Editing an antibody Fv against chorismate mutase/prephenate dehydratase

The target is the bifunctional chorismate mutase/prephenate dehydratase of Enterobacteriaceae, possibly just one domain of it. The site spans a helical face, a neighbouring strand and surrounding loops.

Target sequence: METGQADYAVVPIENTSSGAINDVYDLLQHTSLSIVGEMTLTIDHCLLVSGTTDLSTINTVYSHPQPFQQCSKFLNRYPHWKIEYTESTSAAMEKVAQAKSPHVAALGSEAGGTLYGLQVLERIEANQRQNFTRFVVLRT

Starting design: VH: EVKLQESGPSLVKPSQTLSLTCSVTGDVEDEPYWSWIRQFPGNRLEYMGFVDFRGQSKYNPSLKSRISITRDTSKNQYYLDLNSVTTEDTAVYYCANYDGEYWGQGTTVTVSS VL: DIELTQSPATLSVTPGNSVSISCRASQSLTDGSGQNFLFWYQQKSHESPRLLIKYASELESGIPSRFSGSGSGTDFTLSINSVETEDLAVYFCQQSKNWPVTFGGGTKLEIK

Here is the predicted structure of the unmutated complex.
Amino acid sequence: METGQADYAVVPIENTSSGAINDVYDLLQHTSLSIVGEMTLTIDHCLLVSGTTDLSTINTVYSHPQPFQQCSKFLNRYPHWKIEYTESTSAAMEKVAQAKSPHVAALGSEAGGTLYGLQVLERIEANQRQNFTRFVVLRT
Amino acid sequence: EVKLQESGPSLVKPSQTLSLTCSVTGDVEDEPYWSWIRQFPGNRLEYMGFVDFRGQSKYNPSLKSRISITRDTSKNQYYLDLNSVTTEDTAVYYCANYDGEYWGQGTTVTVSS
Amino acid sequence: DIELTQSPATLSVTPGNSVSISCRASQSLTDGSGQNFLFWYQQKSHESPRLLIKYASELESGIPSRFSGSGSGTDFTLSINSVETEDLAVYFCQQSKNWPVTFGGGTKLEIK
Repeated sequence: METGQADYAVVPIENTSSGAINDVYDLLQHTSLSIVGEMTLTIDHCLLVSGTTDLSTINTVYSHPQPFQQCSKFLNRYPHWKIEYTESTSAAMEKVAQAKSPHVAALGSEAGGTLYGLQVLERIEANQRQNFTRFVVLRT
Repeated sequence: EVKLQESGPSLVKPSQTLSLTCSVTGDVEDEPYWSWIRQFPGNRLEYMGFVDFRGQSKYNPSLKSRISITRDTSKNQYYLDLNSVTTEDTAVYYCANYDGEYWGQGTTVTVSS
Repeated sequence: DIELTQSPATLSVTPGNSVSISCRASQSLTDGSGQNFLFWYQQKSHESPRLLIKYASELESGIPSRFSGSGSGTDFTLSINSVETEDLAVYFCQQSKNWPVTFGGGTKLEIK
């Protein structure tokens, strides 16, 4: 997407699975583009609710096993919350949107929550297993 | 180094309960989910279920009333019980973590009279 | 259940050449954040499966860089650049987008 000021590109250079992405490094060494920035992105998990509520009011969280597995350290701080599995994160978000209860939440992405009209109550840092990707910002 | 090892009988008679143990050693902090997966003759893989960090289990609907997956966190052991087996339950049985990073060697179980 | 269809069922390749293996899902494996819940495994004869690729494109630690994954939605590809003799195996895709977790039928790679 061009802005009319300068053209920018965001290119991954490292991730937790493979470390340095050597093909990108090779490309950068042979390009006239300038590196003007850097960013790091982690996996996005949010506690999503249908309306005004708070953490003390929640008693049930819906999601697919994967987000629960990735957020188990956070969830262990709230052992009184019920963990209810759904067949997908979309199913969990739909269930919360339809319930319209201050007592229930879904665990999933912010983008998914927006699609179902849900609000972010809490952003959750996943259990750290080196799940990140580093990016560089390039300019012409 | 993480190591998973399945143990249990290699031969089970029809209608009996198949009971397997997965013993996990090594540094597995923050591995909250442990799974059982089986591979039939002809290579087809079936995900049987898992036990989560709260000791709750979730099972493949194809197995629902016959399967139990439990754990003993003090021993780092994870158990599979499969009731009322038939010859169609003959397979190689694996334990693994949910993300599939660690797999046991597998144990072959034959169901036969 | 989400059905995964792999093609081809068997490949035969000369070492040094490149191959691609397809996995097609009966439903999208991409969630609202754009994450793909598609995984690739290698299984050599008489061994357990070995994780190669996570989330469609993330190479697992310790896996040679000649392996790569791509795709989104319902269509995914495992690529092996410059195949080596030790790559003789069956390759499986697996989804964890929807419960229950399911696997593809496998693709046998033969080295000639």

Every structure and outcome here is computed, and none is measured. Numbering runs sequentially along each chain, without an antibody scheme. Binder residues are marked heavy or light; all others belong to the target. Each trial edits the running best and is compared with it, and only improvements carry forward.

Q: Heavy Lys58 rests against Tyr85, and light Ser33 grazes Ser109. What do heavy p.Lys58Ile and light p.Ser33Asp do?

A: Computed binding goes up, and both edits are kept. The isoleucine still meets Tyr85, while the aspartate hydrogen-bonds to Ser109. A nonpolar neighbour for the ring, the new bond, or both may help.

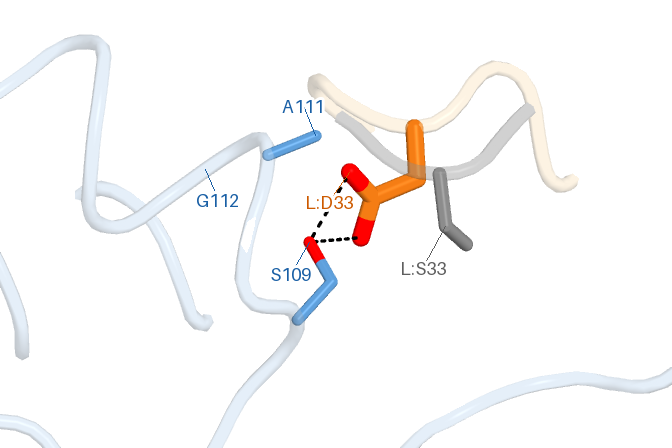
Light p.Ser33Asp near Ser109, Ala111 and Gly112, with the old side chain gray, the new one orange and target residues blue. Only one of the repeated predictions is pictured each time, with dashes for its possible hydrogen bonds; a bond that most other predictions lack is treated as absent in the text.

Q: Heavy Phe50 lies against Pro65 and Tyr85, and heavy Asp99 hydrogen-bonds to Gln69. What follows from heavy p.Phe50Val and p.Asp99Arg?

A: The variant is a far poorer predicted binder, with no reliable placement. Removing the ring may leave a gap, and the charge reversal may also hurt.

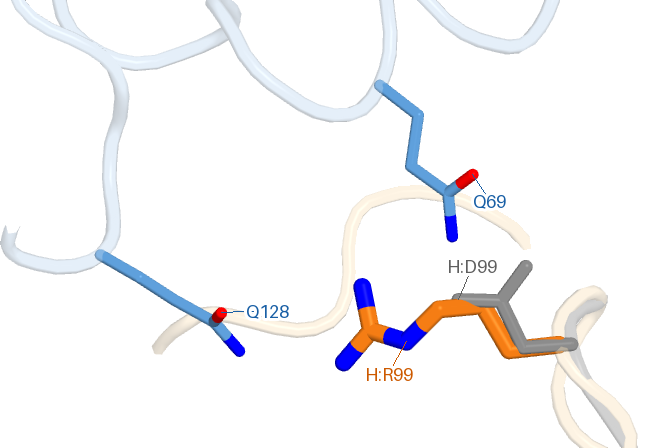
Heavy p.Asp99Arg, overlaid on the earlier pose, near Gln69 and Gln128.

Q: Heavy Phe53 contacts Phe68, Ser72 and Leu75. Light Asp33 bonds to Ser109, and the backbones of light Leu59 and Ser96 bond to Ser18 and His64, respectively. How does heavy p.Phe53Met fare with light p.Asp33Ser, p.Leu59Arg and p.Ser96Ala?

A: Computed binding drops sharply. The methionine reaches only Leu75, and all three hydrogen bonds disappear, so the damage is plausibly shared.

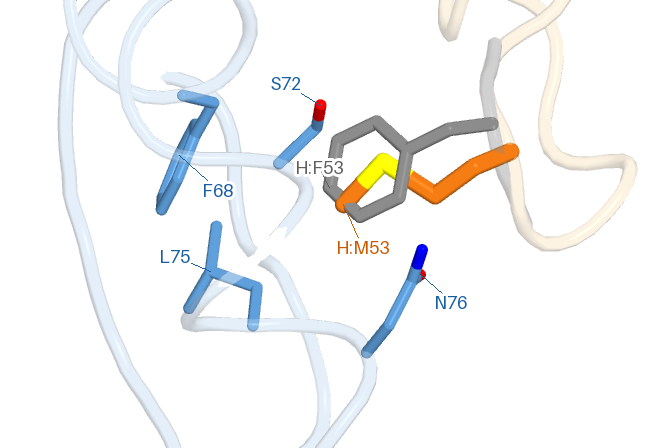
Heavy p.Phe53Met beside Phe68, Ser72 and Leu75.

Q: Heavy Arg54 hydrogen-bonds to the backbones of Leu75, Tyr78 and Trp81, while light Phe37 leans on Gln66. What about heavy p.Arg54Lys with light p.Phe37Met?

A: This is a poorer predicted binder. The pose shifts; the methionine retains Gln66, but the lysine only touches Ile83. Positive charge alone probably cannot replace arginine's branched array of hydrogen-bond donors.

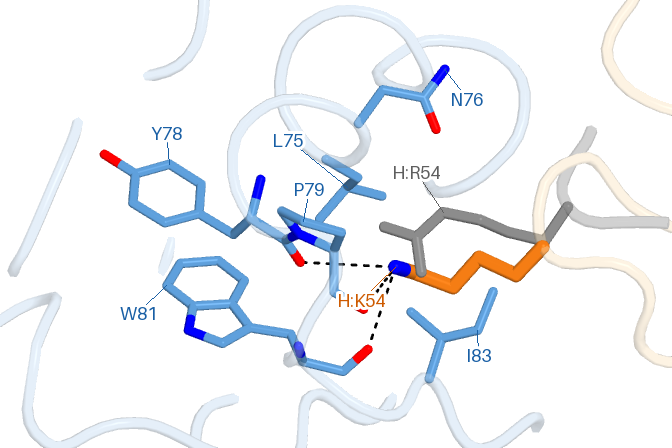
Heavy p.Arg54Lys with Leu75, Tyr78, Trp81 and Ile83.

Q: Heavy Tyr33 contacts Phe68 and bonds to the Pro65 and Gln69 backbones; light Asn98 touches Glu87. With heavy Phe53 and Arg54 placed as before, what comes of heavy p.Tyr33Asn, p.Phe53Tyr and p.Arg54Lys plus light p.Asn98Gln?

A: Computed binding goes far down. The asparagine keeps only Gln69, the new tyrosine meets Ser72 and Asn76, and the lysine bonds to the Pro79 and Trp81 backbones. The glutamine retains Glu87. Lost nonpolar contact around Phe68 may contribute.

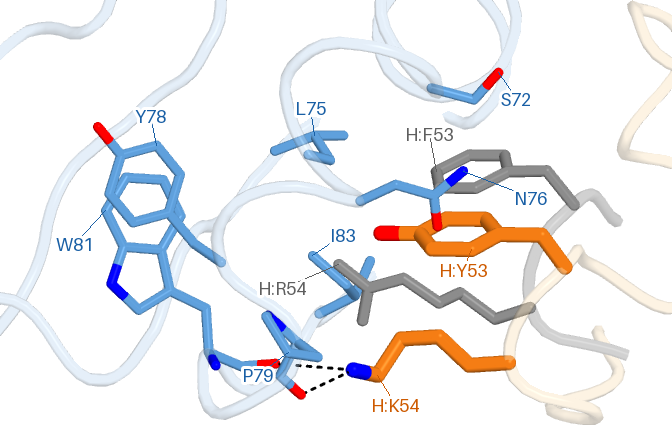
Heavy p.Arg54Lys and p.Phe53Tyr near Ser72, Asn76, Pro79 and Trp81.

Q: Light Gln35 skims Ile43, and light Ser61 skims Ser17 and Ser18. Heavy Arg54 holds the target backbone, and light Ser96 bonds to His64. What happens with heavy p.Arg54Gly and light p.Gln35Ser, p.Ser61Asp and p.Ser96Glu?

A: A much poorer predicted binder results, and its pose is uncertain. Glycine cannot supply arginine's side-chain bonds, which is one likely cost.

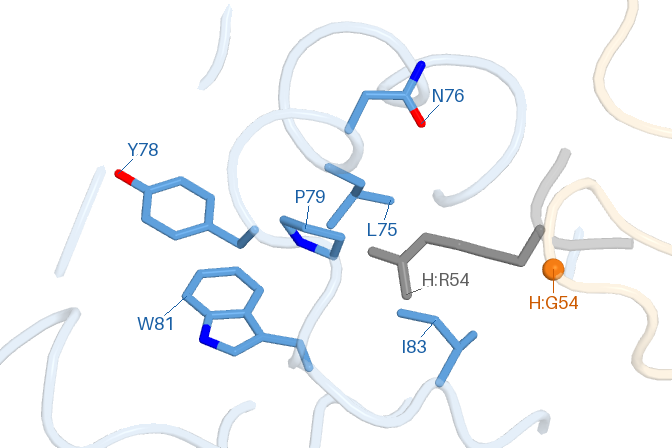
Heavy p.Arg54Gly beside Leu75, Tyr78 and Trp81.

Q: Heavy Asp52 hydrogen-bonds to Tyr85, while light Phe37, Leu59 and Ser96 meet Gln66, Ser18 and His64, respectively. How does heavy p.Asp52Tyr do with light p.Phe37Leu, p.Leu59Val and p.Ser96Gln?

A: Computed binding falls steeply. The tyrosine contacts Ile83 instead of Tyr85, and the valine loses the Ser18 bond, although the Gln66 and His64 contacts survive. Heavy Phe53 leaves Ser72 and Leu75, suggesting that its bulkier neighbour disturbs the loop.

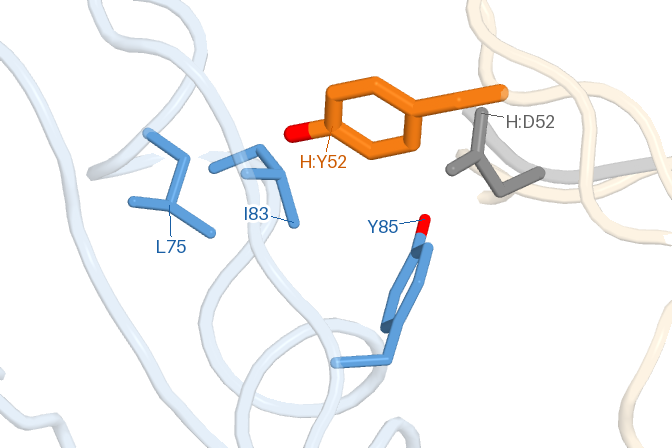
Heavy p.Asp52Tyr among Leu75, Ile83 and Tyr85.

Q: Heavy Phe53 covers the helix around Ser72, and light Asp33, Phe37 and Ser61 lie by Ser109, Gln66 and Ser17, respectively. What is the effect of heavy p.Phe53Val with light p.Asp33Val, p.Phe37Tyr and p.Ser61Asn?

A: The design is a far poorer predicted binder and cannot be placed dependably. The valines can presumably neither span the helix patch nor preserve the Ser109 bond.

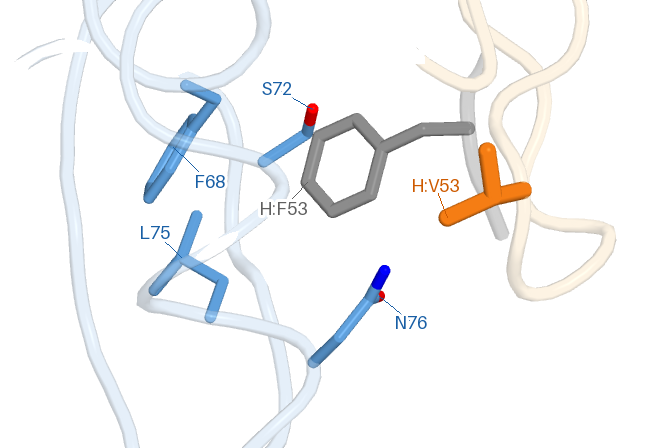
Heavy p.Phe53Val facing Phe68, Ser72 and Leu75.

Q: Heavy Tyr33 sits on Pro65, Phe68 and Gln69, and heavy Ile58 on Tyr85. Light Glu60 brushes Ser18, and light Asn98 touches Glu87. What do heavy p.Tyr33Glu and p.Ile58Tyr with light p.Glu60His and p.Asn98Glu bring?

A: Computed binding goes down a long way, leaving no trustworthy pose. Burying a charge by Phe68 could be costly, as could placing an acid beside Glu87.

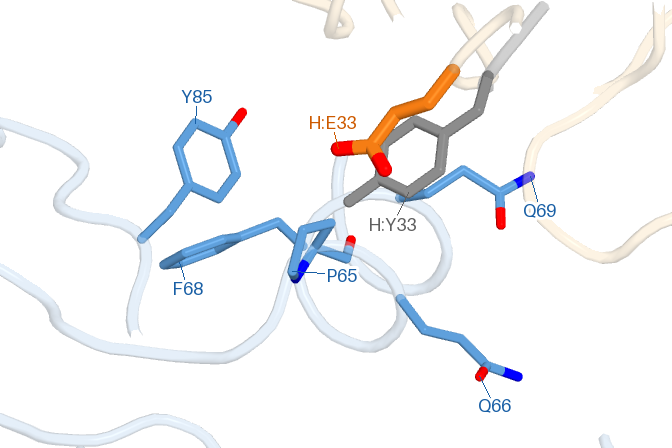
Heavy p.Tyr33Glu near Pro65, Phe68 and Gln69.

Q: Heavy Pro32 contacts Gln69 and Ser72, and heavy Gln56 grazes Ile83 and Tyr85. Heavy Arg54 bonds to the target backbone, and heavy Asp99 to Gln69. How do heavy p.Pro32Ser, p.Arg54Tyr, p.Gln56Asn and p.Asp99Asn fare?

A: They make a much poorer predicted binder. The pose is too uncertain to show why, though losing proline's rigidity and arginine's donors may matter.

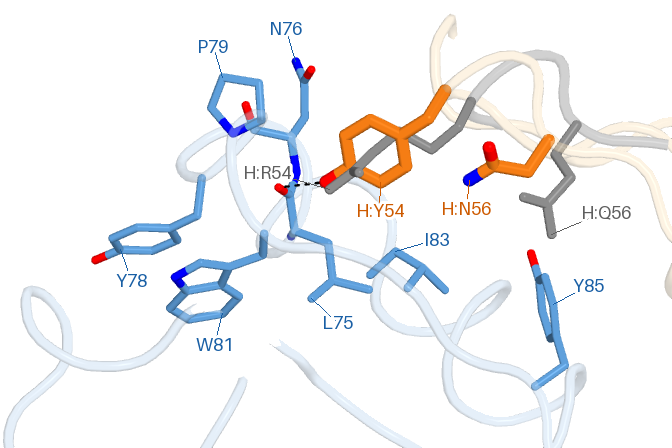
Heavy p.Arg54Tyr and p.Gln56Asn with Leu75, Trp81, Ile83 and Tyr85.

Q: Heavy Asp30 forms a salt bridge with Lys73, heavy Tyr33 covers Phe68, heavy Asp52 bonds to Tyr85, and light Ser96 to His64. What about heavy p.Asp30Trp, p.Tyr33Gln and p.Asp52Leu with light p.Ser96Thr?

A: Computed binding declines greatly. The tryptophan meets Gln69 and Asn127, the leucine meets Pro65, Phe68 and Ile83, and the threonine adds a Gln66 bond. However, the salt bridge and Tyr85 bond vanish, the glutamine misses Phe68, and heavy Pro32 and light Phe37 lose their packing. These losses apparently outweigh the gains.

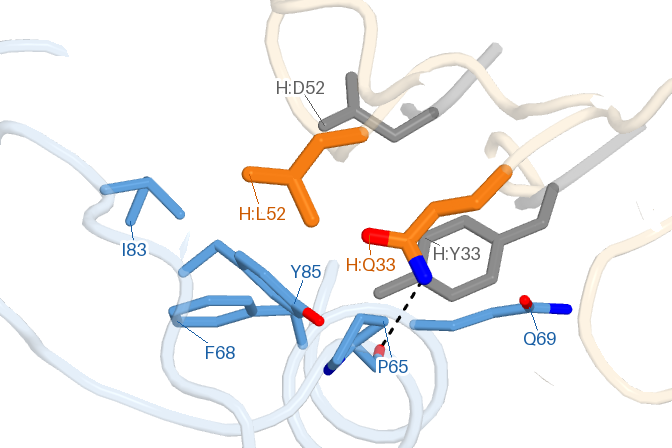
Heavy p.Tyr33Gln and p.Asp52Leu near Pro65, Phe68 and Tyr85.

Q: Light Glu60 only just reaches Ser18. What does light p.Glu60Ile do alone?

A: Computed binding is essentially unchanged, so the running best stays. The isoleucine makes no lasting contact, suggesting that this position contributes little.

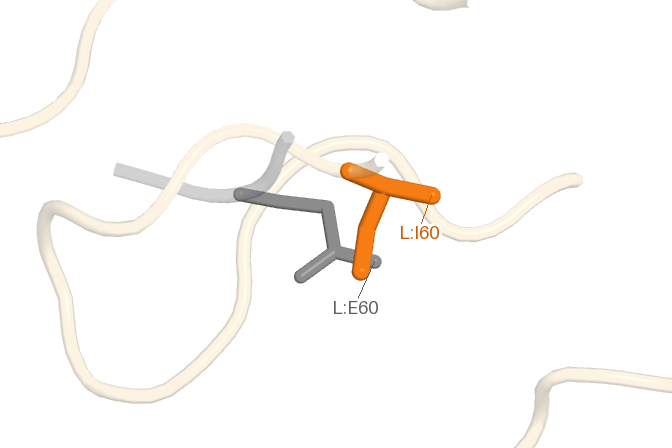
Light p.Glu60Ile, with no target residue near enough to draw.

Q: Heavy Tyr33 and Tyr98 both contact Pro65 and Gln69, heavy Ile58 meets Tyr85, and light Gly32 has no stable partner. What follows from heavy p.Tyr33Leu, p.Ile58Leu and p.Tyr98Trp with light p.Gly32Glu?

A: This is a better predicted binder and becomes the running best. In a shifted pose, heavy Leu33 lies against Phe68 and Gln69, and heavy Leu58 against Pro65 and Tyr85. Heavy Trp98 adds packing and a hydrogen bond at Gln66, while light Glu32 reaches Gly112. Heavy Tyr33's backbone bonds and the Lys73 salt bridge are lost. The larger ring and retained nonpolar cover on Phe68 may compensate, but no single edit can be credited.

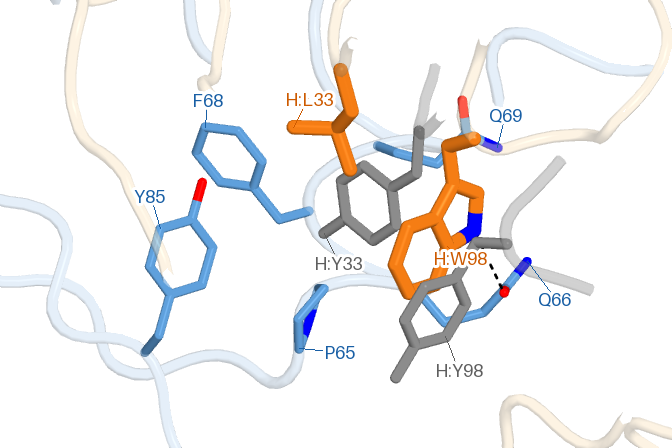
Heavy p.Tyr33Leu and p.Tyr98Trp beside Pro65, Gln66, Phe68 and Gln69.

Q: Heavy Asp52 touches Phe68 and bonds to Tyr85, heavy Arg54 retains its backbone bonds, light Phe37 meets Gln66, and light Gly34 lacks a regular contact. How do heavy p.Asp52Met and p.Arg54Tyr with light p.Gly34His and p.Phe37Ile fare?

A: Computed binding goes sharply down. The methionine contacts Phe68 and Ile83 without the Tyr85 bond, the tyrosine bonds only to Leu75, and the isoleucine loses Gln66. A new bond from the histidine's backbone to Asn15 seems too little to offset this.

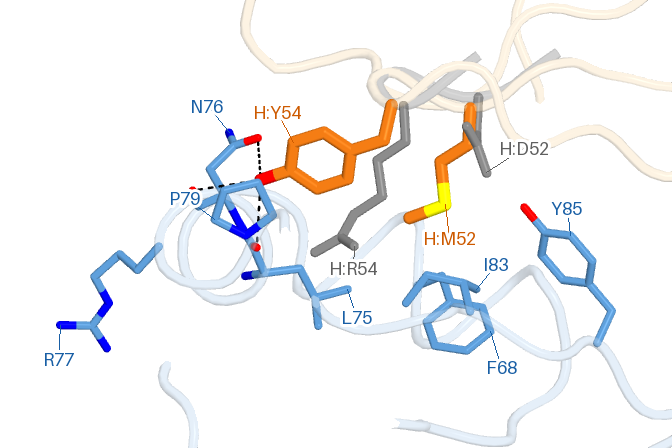
Heavy p.Arg54Tyr and p.Asp52Met near Phe68, Leu75, Pro79 and Tyr85.

Q: Light Asn98 now only brushes His64, Glu87 and Ser88. What does light p.Asn98Ile do?

A: Computed binding goes up, and the edit is kept. The isoleucine makes the same faint contacts, so they do not explain the gain.

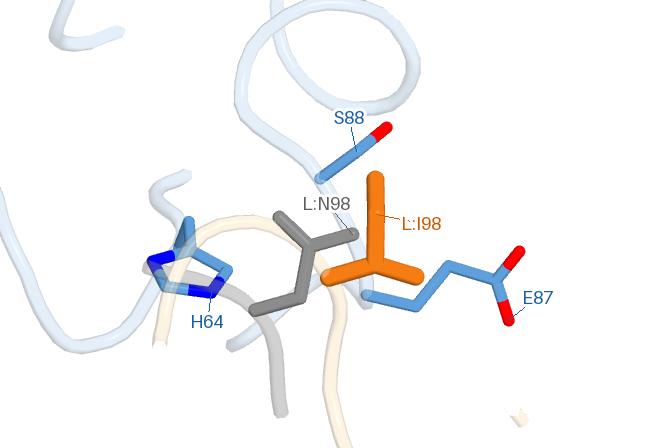
Light p.Asn98Ile with His64, Glu87 and Ser88.

That design is the overall best, and a far better predicted binder than the start. It carries heavy p.Tyr33Leu, p.Lys58Leu and p.Tyr98Trp, with light p.Gly32Glu, p.Ser33Asp and p.Asn98Ile.

Final design: VH: EVKLQESGPSLVKPSQTLSLTCSVTGDVEDEPLWSWIRQFPGNRLEYMGFVDFRGQSLYNPSLKSRISITRDTSKNQYYLDLNSVTTEDTAVYYCANWDGEYWGQGTTVTVSS VL: DIELTQSPATLSVTPGNSVSISCRASQSLTDEDGQNFLFWYQQKSHESPRLLIKYASELESGIPSRFSGSGSGTDFTLSINSVETEDLAVYFCQQSKIWPVTFGGGTKLEIK

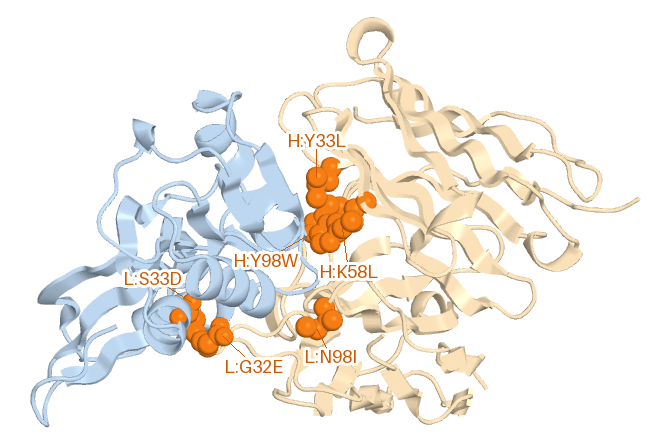
The final complex, with the target pale blue, the binder pale orange and side chains that differ from the start as orange spheres.

The predictions favor nonpolar cover over Pro65, Phe68 and Tyr85, supplied by leucines at heavy 33 and 58, phenylalanines at heavy 50 and 53, and tryptophan at heavy 98. Around this patch they favor specific polar partners: heavy Arg54 for the backbone between Leu75 and Trp81, heavy Asp52 for Tyr85, and heavy Asp99 for Gln69. In the final model, heavy Glu31, Asp99 and Glu101 also pair with target Arg129. Light Phe37 and Tyr55 engage Gln66, while the backbones of light 96, 97 and 99 hold His64 and Glu87. Isoleucine is preferred to asparagine at light 98.

Most edits come in groups, so the cautions are inferences. The predictions argue against replacing heavy Arg54 or Phe53, enlarging heavy Asp52, putting an amide or acid at heavy 33, and giving up light Phe37 or Ser96.